Student: The target is a PqqD family peptide modification chaperone from Desulfovibrionaceae: MGLFKRKPKPVMNREQALNMVVVRNETVRPETGAGGLVRLHYEVASRPWFGRLAERVGMWDGSPVQRTLELDELGSFVWNTIDDKQTVRALSERFVQRYRVQTREAEVAVTEFLRQLGRRGLIALL

The starting antibody Fv, numbered sequentially along each chain, is: VH: DVQLQESGPSLVKPSQTLSLTCSVTGDIDNIDAVSWIRKFPGNRLEYMGYVDFNGDADYNPSLKSRISITRDTSKNQYYLDLNSVTTEDTATYYCANDDLDYWGQGTLVTVSA VL: DIVLTQSPATLSVTPGNSVSLSCRASQSVEYSLHWYQQKSHESPRLLIKAILLRHSGIPSRFSGSGSGTDFTLSINSVETEDFGMYFCQQDFGDPDTFGGGTKLEIK

Modelled complex:
Amino acid sequence: MGLFKRKPKPVMNREQALNMVVVRNETVRPETGAGGLVRLHYEVASRPWFGRLAERVGMWDGSPVQRTLELDELGSFVWNTIDDKQTVRALSERFVQRYRVQTREAEVAVTEFLRQLGRRGLIALL
Amino acid sequence: DVQLQESGPSLVKPSQTLSLTCSVTGDIDNIDAVSWIRKFPGNRLEYMGYVDFNGDADYNPSLKSRISITRDTSKNQYYLDLNSVTTEDTATYYCANDDLDYWGQGTLVTVSA
Amino acid sequence: DIVLTQSPATLSVTPGNSVSLSCRASQSVEYSLHWYQQKSHESPRLLIKAILLRHSGIPSRFSGSGSGTDFTLSINSVETEDFGMYFCQQDFGDPDTFGGGTKLEIK
Repeated sequence: MGLFKRKPKPVMNREQALNMVVVRNETVRPETGAGGLVRLHYEVASRPWFGRLAERVGMWDGSPVQRTLELDELGSFVWNTIDDKQTVRALSERFVQRYRVQTREAEVAVTEFLRQLGRRGLIALL
Repeated sequence: DVQLQESGPSLVKPSQTLSLTCSVTGDIDNIDAVSWIRKFPGNRLEYMGYVDFNGDADYNPSLKSRISITRDTSKNQYYLDLNSVTTEDTATYYCANDDLDYWGQGTLVTVSA
Repeated sequence: DIVLTQSPATLSVTPGNSVSLSCRASQSVEYSLHWYQQKSHESPRLLIKAILLRHSGIPSRFSGSGSGTDFTLSINSVETEDFGMYFCQQDFGDPDTFGGGTKLEIK
């Protein structure tokens, strides 16, 4: 889970970020839902109601909580295009080809979507 | 849609700990993490910190010595504790998701002797 | 901390006219510049994410532009419901910071 940290500190310029490879978290379970939209099933750490006290003594529930994120049409396209080998730039180019938007618009939209997934630990940039 | 709501005391005495709860309802799967933001008199906004989906927190360095943000995902509640408050901590306190696109209604906390 | 400087502090406008609000960052924030509206007695409302991405439900009269350190929120044909405070926010640097705000008021 260290590779898939939430809200990674931005330490690189945009050009560096565009050249990074997008990798999916293998524990995420994708599913195609109604209308062809992707649903991502994943787990988050559970902390019980006594978690503040339990943290002082090194105890917690440990049981994961199941979560589901449903992607919109644009997010579903980007997710389905990730092959763990393409860069952010390559994904953005495929987005341009599919939706016929300007290159800058695609780069901003794809990058923002990937940041949201990265904040949830669903993908990483390498 | 998801709803966030802050609750806690509206009046706290100097040197005490301010403790607030953020309760999350509705489509909770859009909320893996919660941020706390406060708005001072005079419309200045300050990002205080967040707790993520692993229960790990990160804080504004200006508050780091006296802030704690924690969560209980089984109850979908998130907590802010701010120690050793002064009158300068009088503000409206908001909880929000990590993208800052869902916000609570805010709760005014006055710090006064 | 990355300082966001908004100008003007107050902008008076007649409904139907267009306005531009400025936000300047003390160092580059890349794409990580966002715009919020806050009306009296309400919570902040996300308008524009990542310089130019209009948030769901936001009218097309709102648009964002800029790059690096110099950013603009444009409102075409201001409506009476648009009056209130506008804030920019960055989440590129640690900590996240907000601008001081621009008050949009009726002329």

Tutor: All the structures and outcomes here are computational predictions, judged at the binding interface rather than measured.

Student: Does heavy Asp98Asn make this a better or a worse binder?

Tutor: A far worse one, by prediction. Asp98, in CDR-H3, only grazes target Arg119, and the asparagine variant cannot be placed reliably on the target. The substitution removes a negative charge near an arginine, but so faint a contact does not explain so large a drop. The starting design remains the baseline.

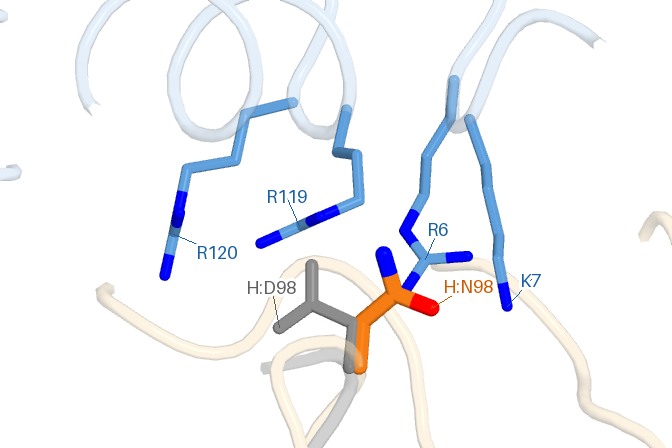
Heavy Asp98Asn is laid onto the earlier pose, with the old side chain gray, the new one orange, and target Arg6, Lys7, Arg119 and Arg120 blue. The close-ups each come from a single predicted structure, whose polar contacts are dashed; a bond that most other predictions lack is treated as absent in the text.

Student: Does heavy Asp99Tyr tend to improve or spoil binding?

Tutor: It is predicted to spoil it badly. Asp99, also in CDR-H3, rests against target Gln116 and forms a salt bridge with Arg119 on the same helix. With tyrosine, no dependable binding arrangement emerges. A bulky neutral ring cannot replace the charge pairing and may also crowd the helix. Asp99 stays.

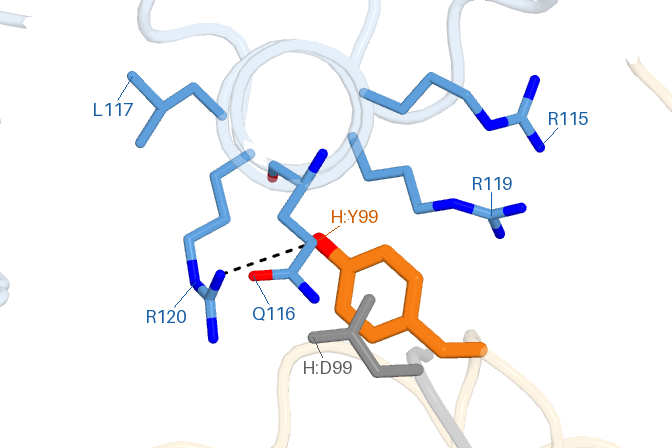
Heavy Asp99Tyr is shown with target Arg115, Gln116, Arg119 and Arg120.

Student: Is it correct to say that light Tyr31Glu outperforms the baseline?

Tutor: Yes, it is predicted to bind better. Tyr31, in CDR-L1, lies against target Arg14 and Val108. Glutamate gives up the valine contact but keeps touching Arg14 and adds a salt bridge to it. That charge match seems to outweigh the loss of a salt bridge elsewhere, between light Asp91 and target Arg119. This variant becomes the baseline.

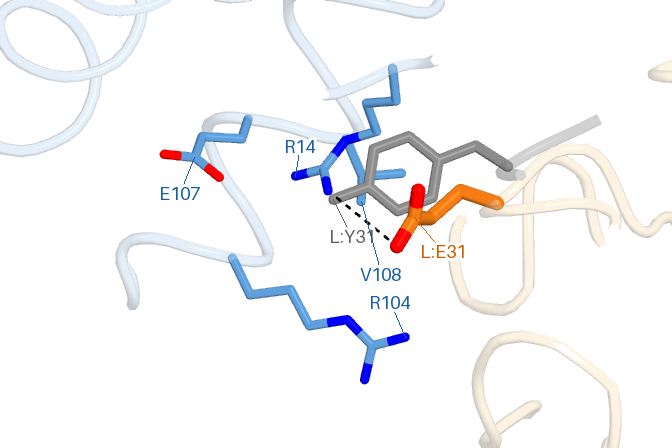
Light Tyr31Glu is shown with target Arg14, Arg104, Glu107 and Val108.

Student: Could heavy Asp32Phe weaken the interaction?

Tutor: Unlikely; predicted binding stays similar. Asp32, in CDR-H1, hydrogen-bonds to target Tyr42 and makes salt bridges with Arg67 and Arg120. Phenylalanine instead settles against Tyr42, Leu69 and Arg120. Meanwhile, light Asp91 gains a backbone hydrogen bond with target Arg115, and light Phe92 reaches target Val11. The new contacts apparently offset the lost ones, so this site may accept either chemistry. With no clear gain, the baseline keeps aspartate.

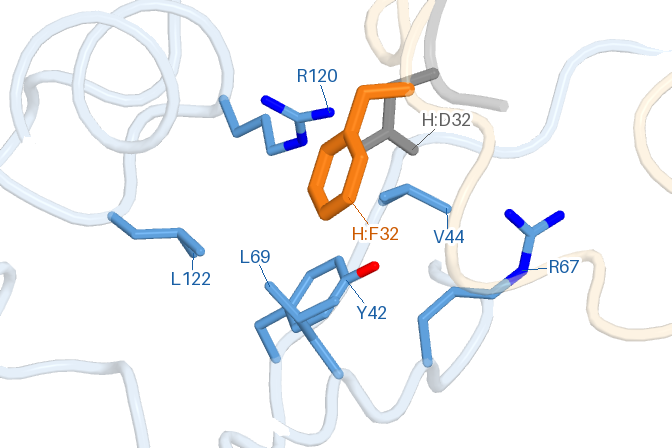
Heavy Asp32Phe is shown with target Tyr42, Arg67, Leu69 and Arg120.

Student: With light Glu31Phe, does the binder become less sticky toward the target?

Tutor: Yes, much less sticky in the prediction. The salt bridge to target Arg14 is no longer possible, and the model finds no convincing fit. Lost charge is probably only part of the reason, since the original tyrosine was neutral too and still docked. Its hydroxyl may have suited these charged surroundings better than a bare ring does. Glu31 is retained.

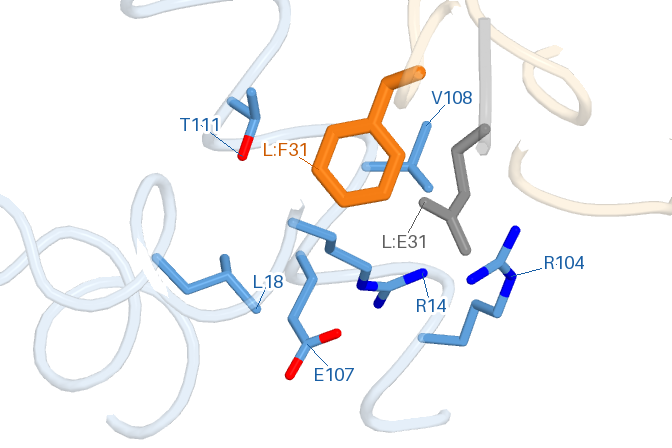
Light Glu31Phe is shown with target Arg14, Arg104, Glu107 and Val108.

Student: Can light Ala50Asp be regarded as beneficial for engaging the target?

Tutor: No, it is predicted to be strongly detrimental. Ala50, in CDR-L2, just brushes target Val108 and Glu112, and with aspartate the binding position becomes uncertain. A carboxylate here would face a hydrophobic side chain and another negative charge, a plausible cause. Although the target offers many arginines, an added acid has to suit its immediate neighbors. Alanine stays.

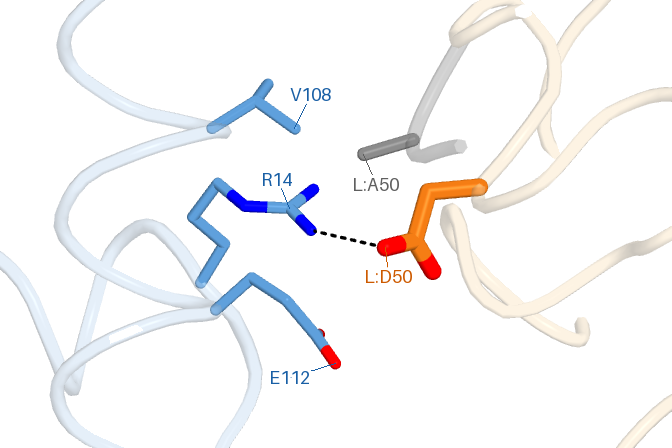
Light Ala50Asp is shown with target Arg14, Val108 and Glu112.

Student: Is the binder better or worse with light Phe92Gly?

Tutor: Neither; it is predicted to be comparable. In the baseline, this CDR-L3 phenylalanine only skims target Met12, and glycine makes no lasting contact. Heavy Asn30's neighbors, Asp29 and Ile31, gain backbone hydrogen bonds with target Arg67, while heavy Phe53 shifts from target Arg120 to Ser46 and heavy Asp32 loses its hydrogen bond to target Tyr42. The ring seems to contribute little here, or the rearrangement compensates. The baseline is unchanged.

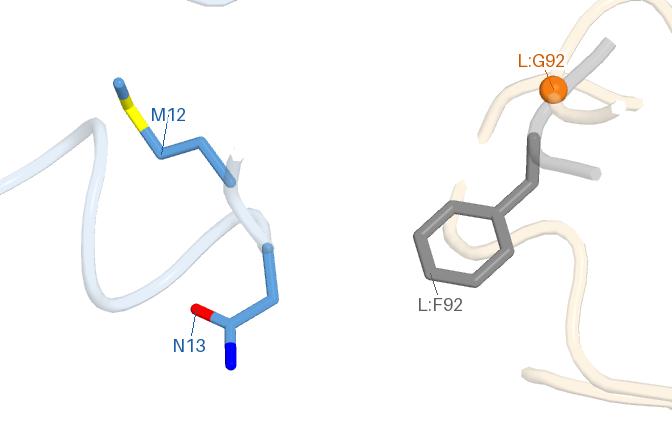
Light Phe92Gly is shown with target Met12 and Asn13.

Student: Would heavy Asp98Leu improve binding or spoil it?

Tutor: It seems to do neither in the prediction. In this baseline Asp98 has a salt bridge with target Arg119. Leucine leans against that arginine and makes a backbone hydrogen bond with it. Light Asp91 regains its salt bridge to Arg119, while heavy Asp29 and Asp32 lose theirs to target Arg67. So a charge at heavy 98 is not indispensable, at least in this background, and charge alone is a doubtful explanation for the asparagine result. Asp98 remains.

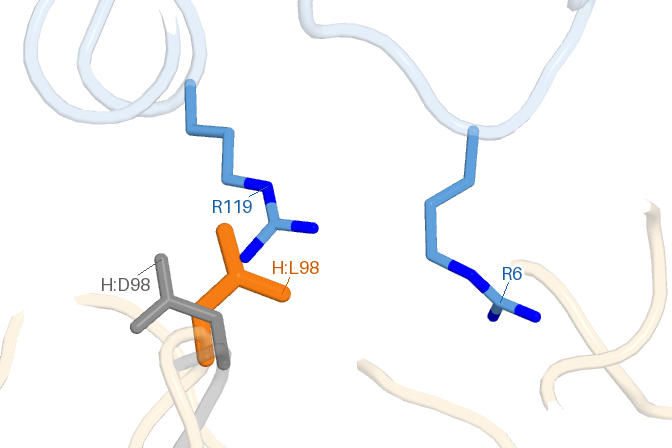
Heavy Asp98Leu is shown with target Arg6 and Arg119.

Student: Does light Asp96Thr outperform the baseline?

Tutor: No, predicted performance is on par. Asp96, in CDR-L3, forms a salt bridge with Lys9 near the target's N-terminus, whereas threonine has no persistent partner. A charge pair on a potentially mobile segment may be worth little, because water competes for both charges. The substitution is not carried forward.

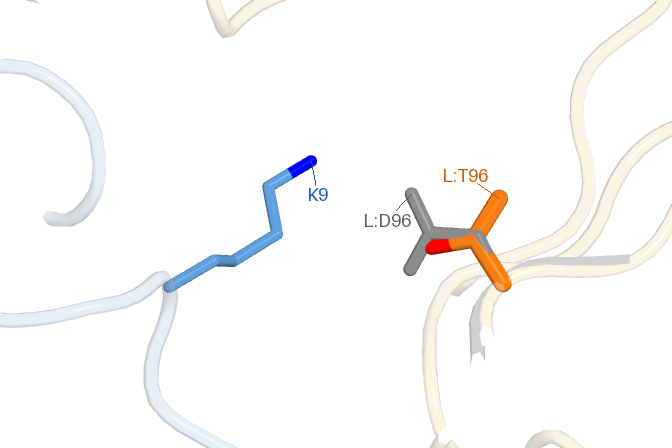
Light Asp96Thr is shown with target Lys9.

Student: Might heavy Ala33Gln weaken the interaction?

Tutor: Probably not; it is expected to stay similar. Ala33, in CDR-H1, has no regular contact with the target, and the longer glutamine only just reaches target Arg6 and Arg119. Light Glu31 also picks up a salt bridge with target Arg104, without a clear overall benefit. There appears to be room for glutamine but little for it to grip, and the baseline keeps alanine.

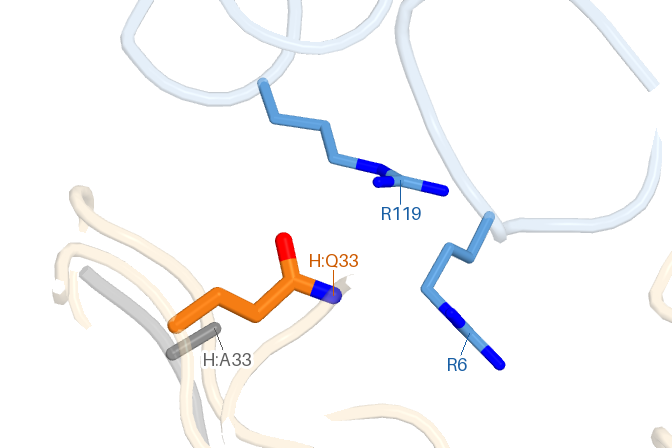
Heavy Ala33Gln is shown with target Arg6 and Arg119.

Student: Does heavy Asp29Asn leave the binder less sticky?

Tutor: No, it is predicted to become stickier. Asp29, in CDR-H1, has a salt bridge with Arg67 on a target strand. Asparagine instead sits against the adjacent Thr68 and hydrogen-bonds to its backbone. Its amide can donate hydrogen bonds, unlike a carboxylate, which may suit this strand. The heavy framework gains too: Asn76 hydrogen-bonds to target Arg67, and Tyr47 lies against target Arg6 and hydrogen-bonds to it. The benefit may be spread over these changes. This variant is the new baseline.

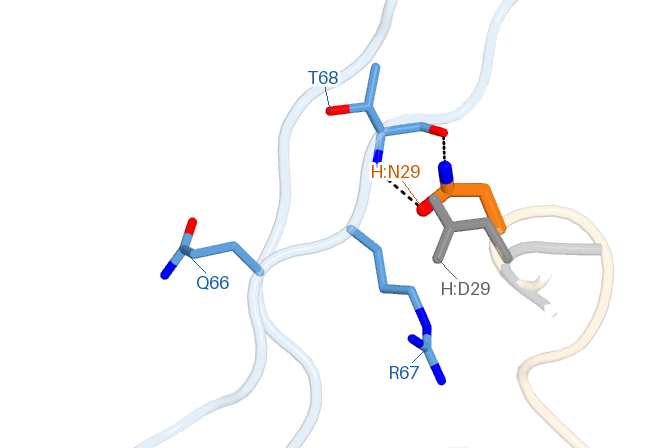
Heavy Asp29Asn is shown with target Gln66, Arg67 and Thr68.

Student: Is light Asp94Trp beneficial for engaging the target?

Tutor: No, the prediction is that it is detrimental. Asp94, in CDR-L3, makes only glancing contact with target Lys7 and Lys9. Tryptophan lies more fully against Lys9, but heavy Tyr47 loses its hold on target Arg6, as does the backbone hydrogen bond involving heavy Asp98. Replacing an acid with a large ring may unsettle this basic stretch of the target. Asp94 is kept.

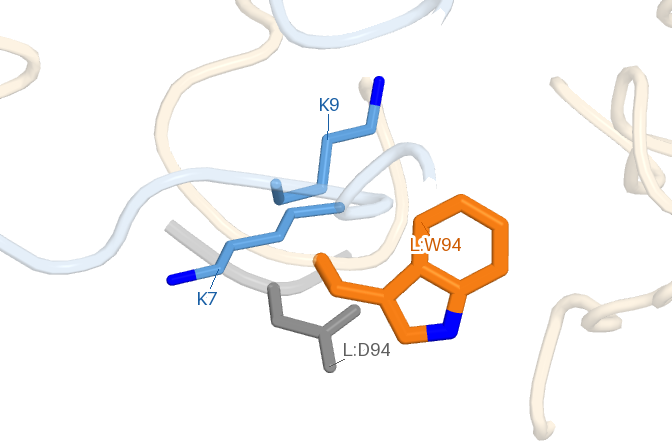
Light Asp94Trp is shown with target Lys7 and Lys9.

Student: Does light Phe92Val give a better or a worse binder?

Tutor: A worse one, according to the prediction. Phe92 now rests on target Val11, while valine scarcely reaches Pro10. Heavy Tyr79 also loses contact with target Trp49. Glycine was tolerated here earlier, so size alone is not the explanation. The ring may matter more in this baseline, or valine's branched shape may suit the loop poorly. Phenylalanine stays.

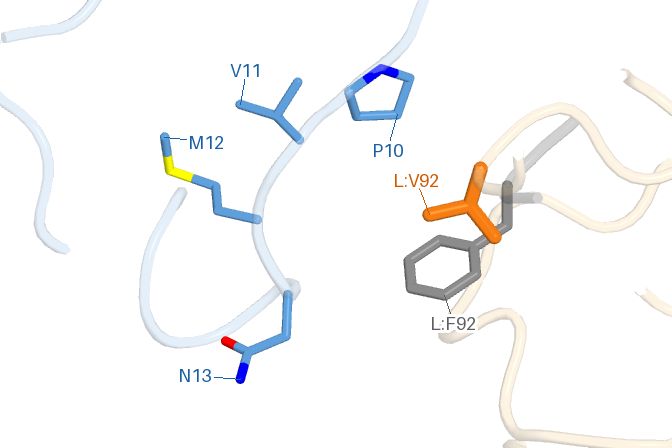
Light Phe92Val is shown with target Pro10, Val11, Met12 and Asn13.

Student: Does light Leu53Arg tend to help binding or harm it?

Tutor: It is predicted to harm it severely. Leu53, in CDR-L2, nestles against Val108, Ala109 and Glu112 on a target helix, and the arginine variant yields no trustworthy complex. Arginine could in principle pair with Glu112, but the valine and alanine form a hydrophobic patch that probably prefers a compact nonpolar partner. The baseline keeps leucine.

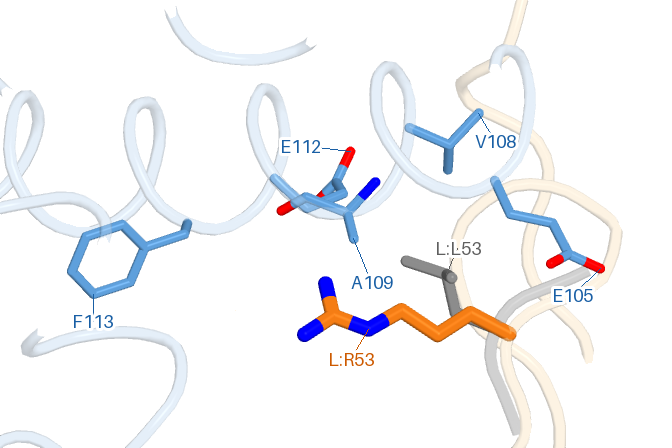
Light Leu53Arg is laid onto the earlier pose, beside target Glu105, Val108, Ala109 and Glu112.

Student: Would it be fair to say that heavy Phe53Leu outperforms the baseline?

Tutor: Yes, it comes out ahead in predicted binding. Phe53, in CDR-H2, lies against target Arg119, Arg120 and Gly121. Leucine instead meets Val44 and Arg67 on the target's strands, and heavy Ala33, Tyr50 and Asp52 all gain contact with target Phe4. In exchange, heavy Asn30 and Tyr47 lose hydrogen bonds with target Arg120 and Arg6, respectively, and heavy Asp32 fits less closely against target Tyr42. The smaller side chain may suit the strand surface while letting Phe4 settle against the heavy chain. This becomes the baseline.

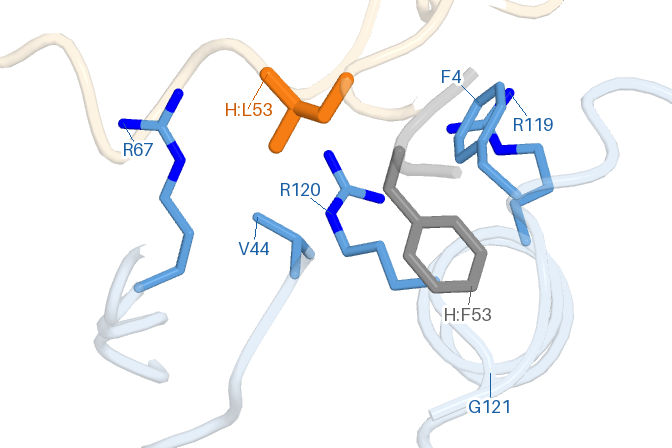
Heavy Phe53Leu is shown with target Phe4, Val44, Arg67, Arg119, Arg120 and Gly121.

Student: On this baseline, could light Asp94Trp weaken the interaction?

Tutor: Yes, it is predicted to weaken it greatly. Aspartate and tryptophan each make only slight contact with target Lys7, so the local contacts explain little. Heavy Asp98 gains contact with target Arg119, but heavy Asp32 loses its hydrogen bond to target Tyr42 and its salt bridge to Arg67, and heavy Ala33 parts from target Phe4. In both backgrounds, this tryptophan appears to disturb the heavy chain's contacts. It is not adopted.

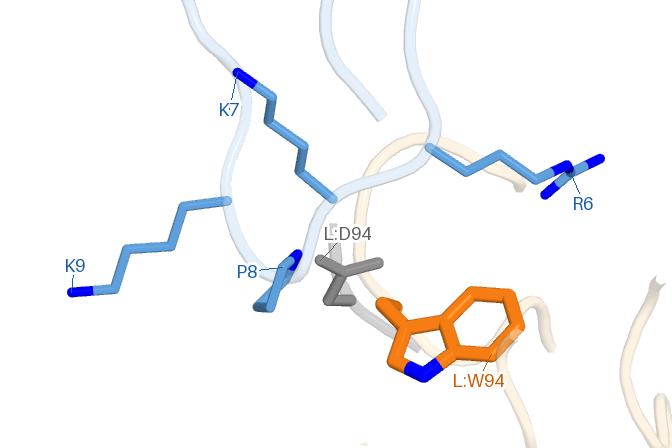
Light Asp94Trp is shown with target Arg6, Lys7, Pro8 and Lys9.

Student: Which design is best overall?

Tutor: The one combining light Tyr31Glu with heavy Asp29Asn/Phe53Leu. It is predicted to bind far better than the start, with a confidently modelled interface. Its sequence is: VH: DVQLQESGPSLVKPSQTLSLTCSVTGDINNIDAVSWIRKFPGNRLEYMGYVDLNGDADYNPSLKSRISITRDTSKNQYYLDLNSVTTEDTATYYCANDDLDYWGQGTLVTVSA VL: DIVLTQSPATLSVTPGNSVSLSCRASQSVEESLHWYQQKSHESPRLLIKAILLRHSGIPSRFSGSGSGTDFTLSINSVETEDFGMYFCQQDFGDPDTFGGGTKLEIK

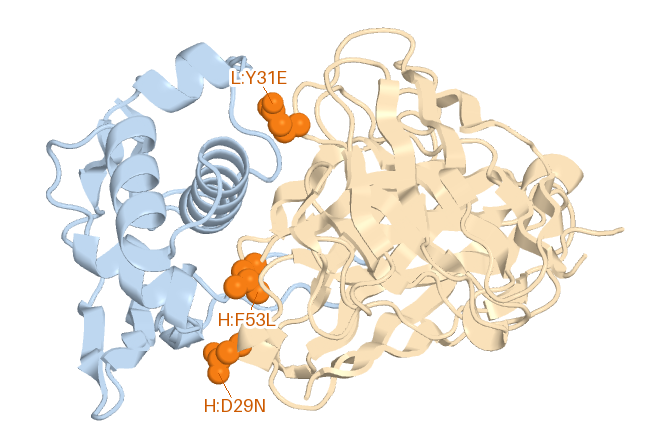
The final complex is shown with the target pale blue, the binder pale orange, and the side chains that differ from the start as orange spheres.

Student: What does this target want from a binder?

Tutor: The predictions favor acids placed directly against its arginines: light Glu31 at target Arg14 and heavy Asp99 at target Arg119. Light Asp91 adds a salt bridge to target Arg115, heavy Asp32 to target Arg67 and Arg120, and heavy Asp98 to target Arg119 and Arg120. Some of these charges look negotiable, since phenylalanine at heavy 32 and leucine at heavy 98 give comparable results.

Elsewhere the predictions favor neutral side chains of modest size. Light Ala50 and Leu53 suit the helix face around target Val108, heavy Asn29 suits the strand at target Thr68, and heavy Leu53 suits target Val44. The target's N-terminal Phe4 and Arg6 lie against the heavy chain, including Tyr50, and that arrangement looks worth preserving.

The predictions argue against aspartate at light 50 or arginine at light 53, beside the hydrophobic patch. They also disfavor large rings in place of the acids at heavy 99, light 31 and light 94, along with asparagine at heavy 98 and valine at light 92.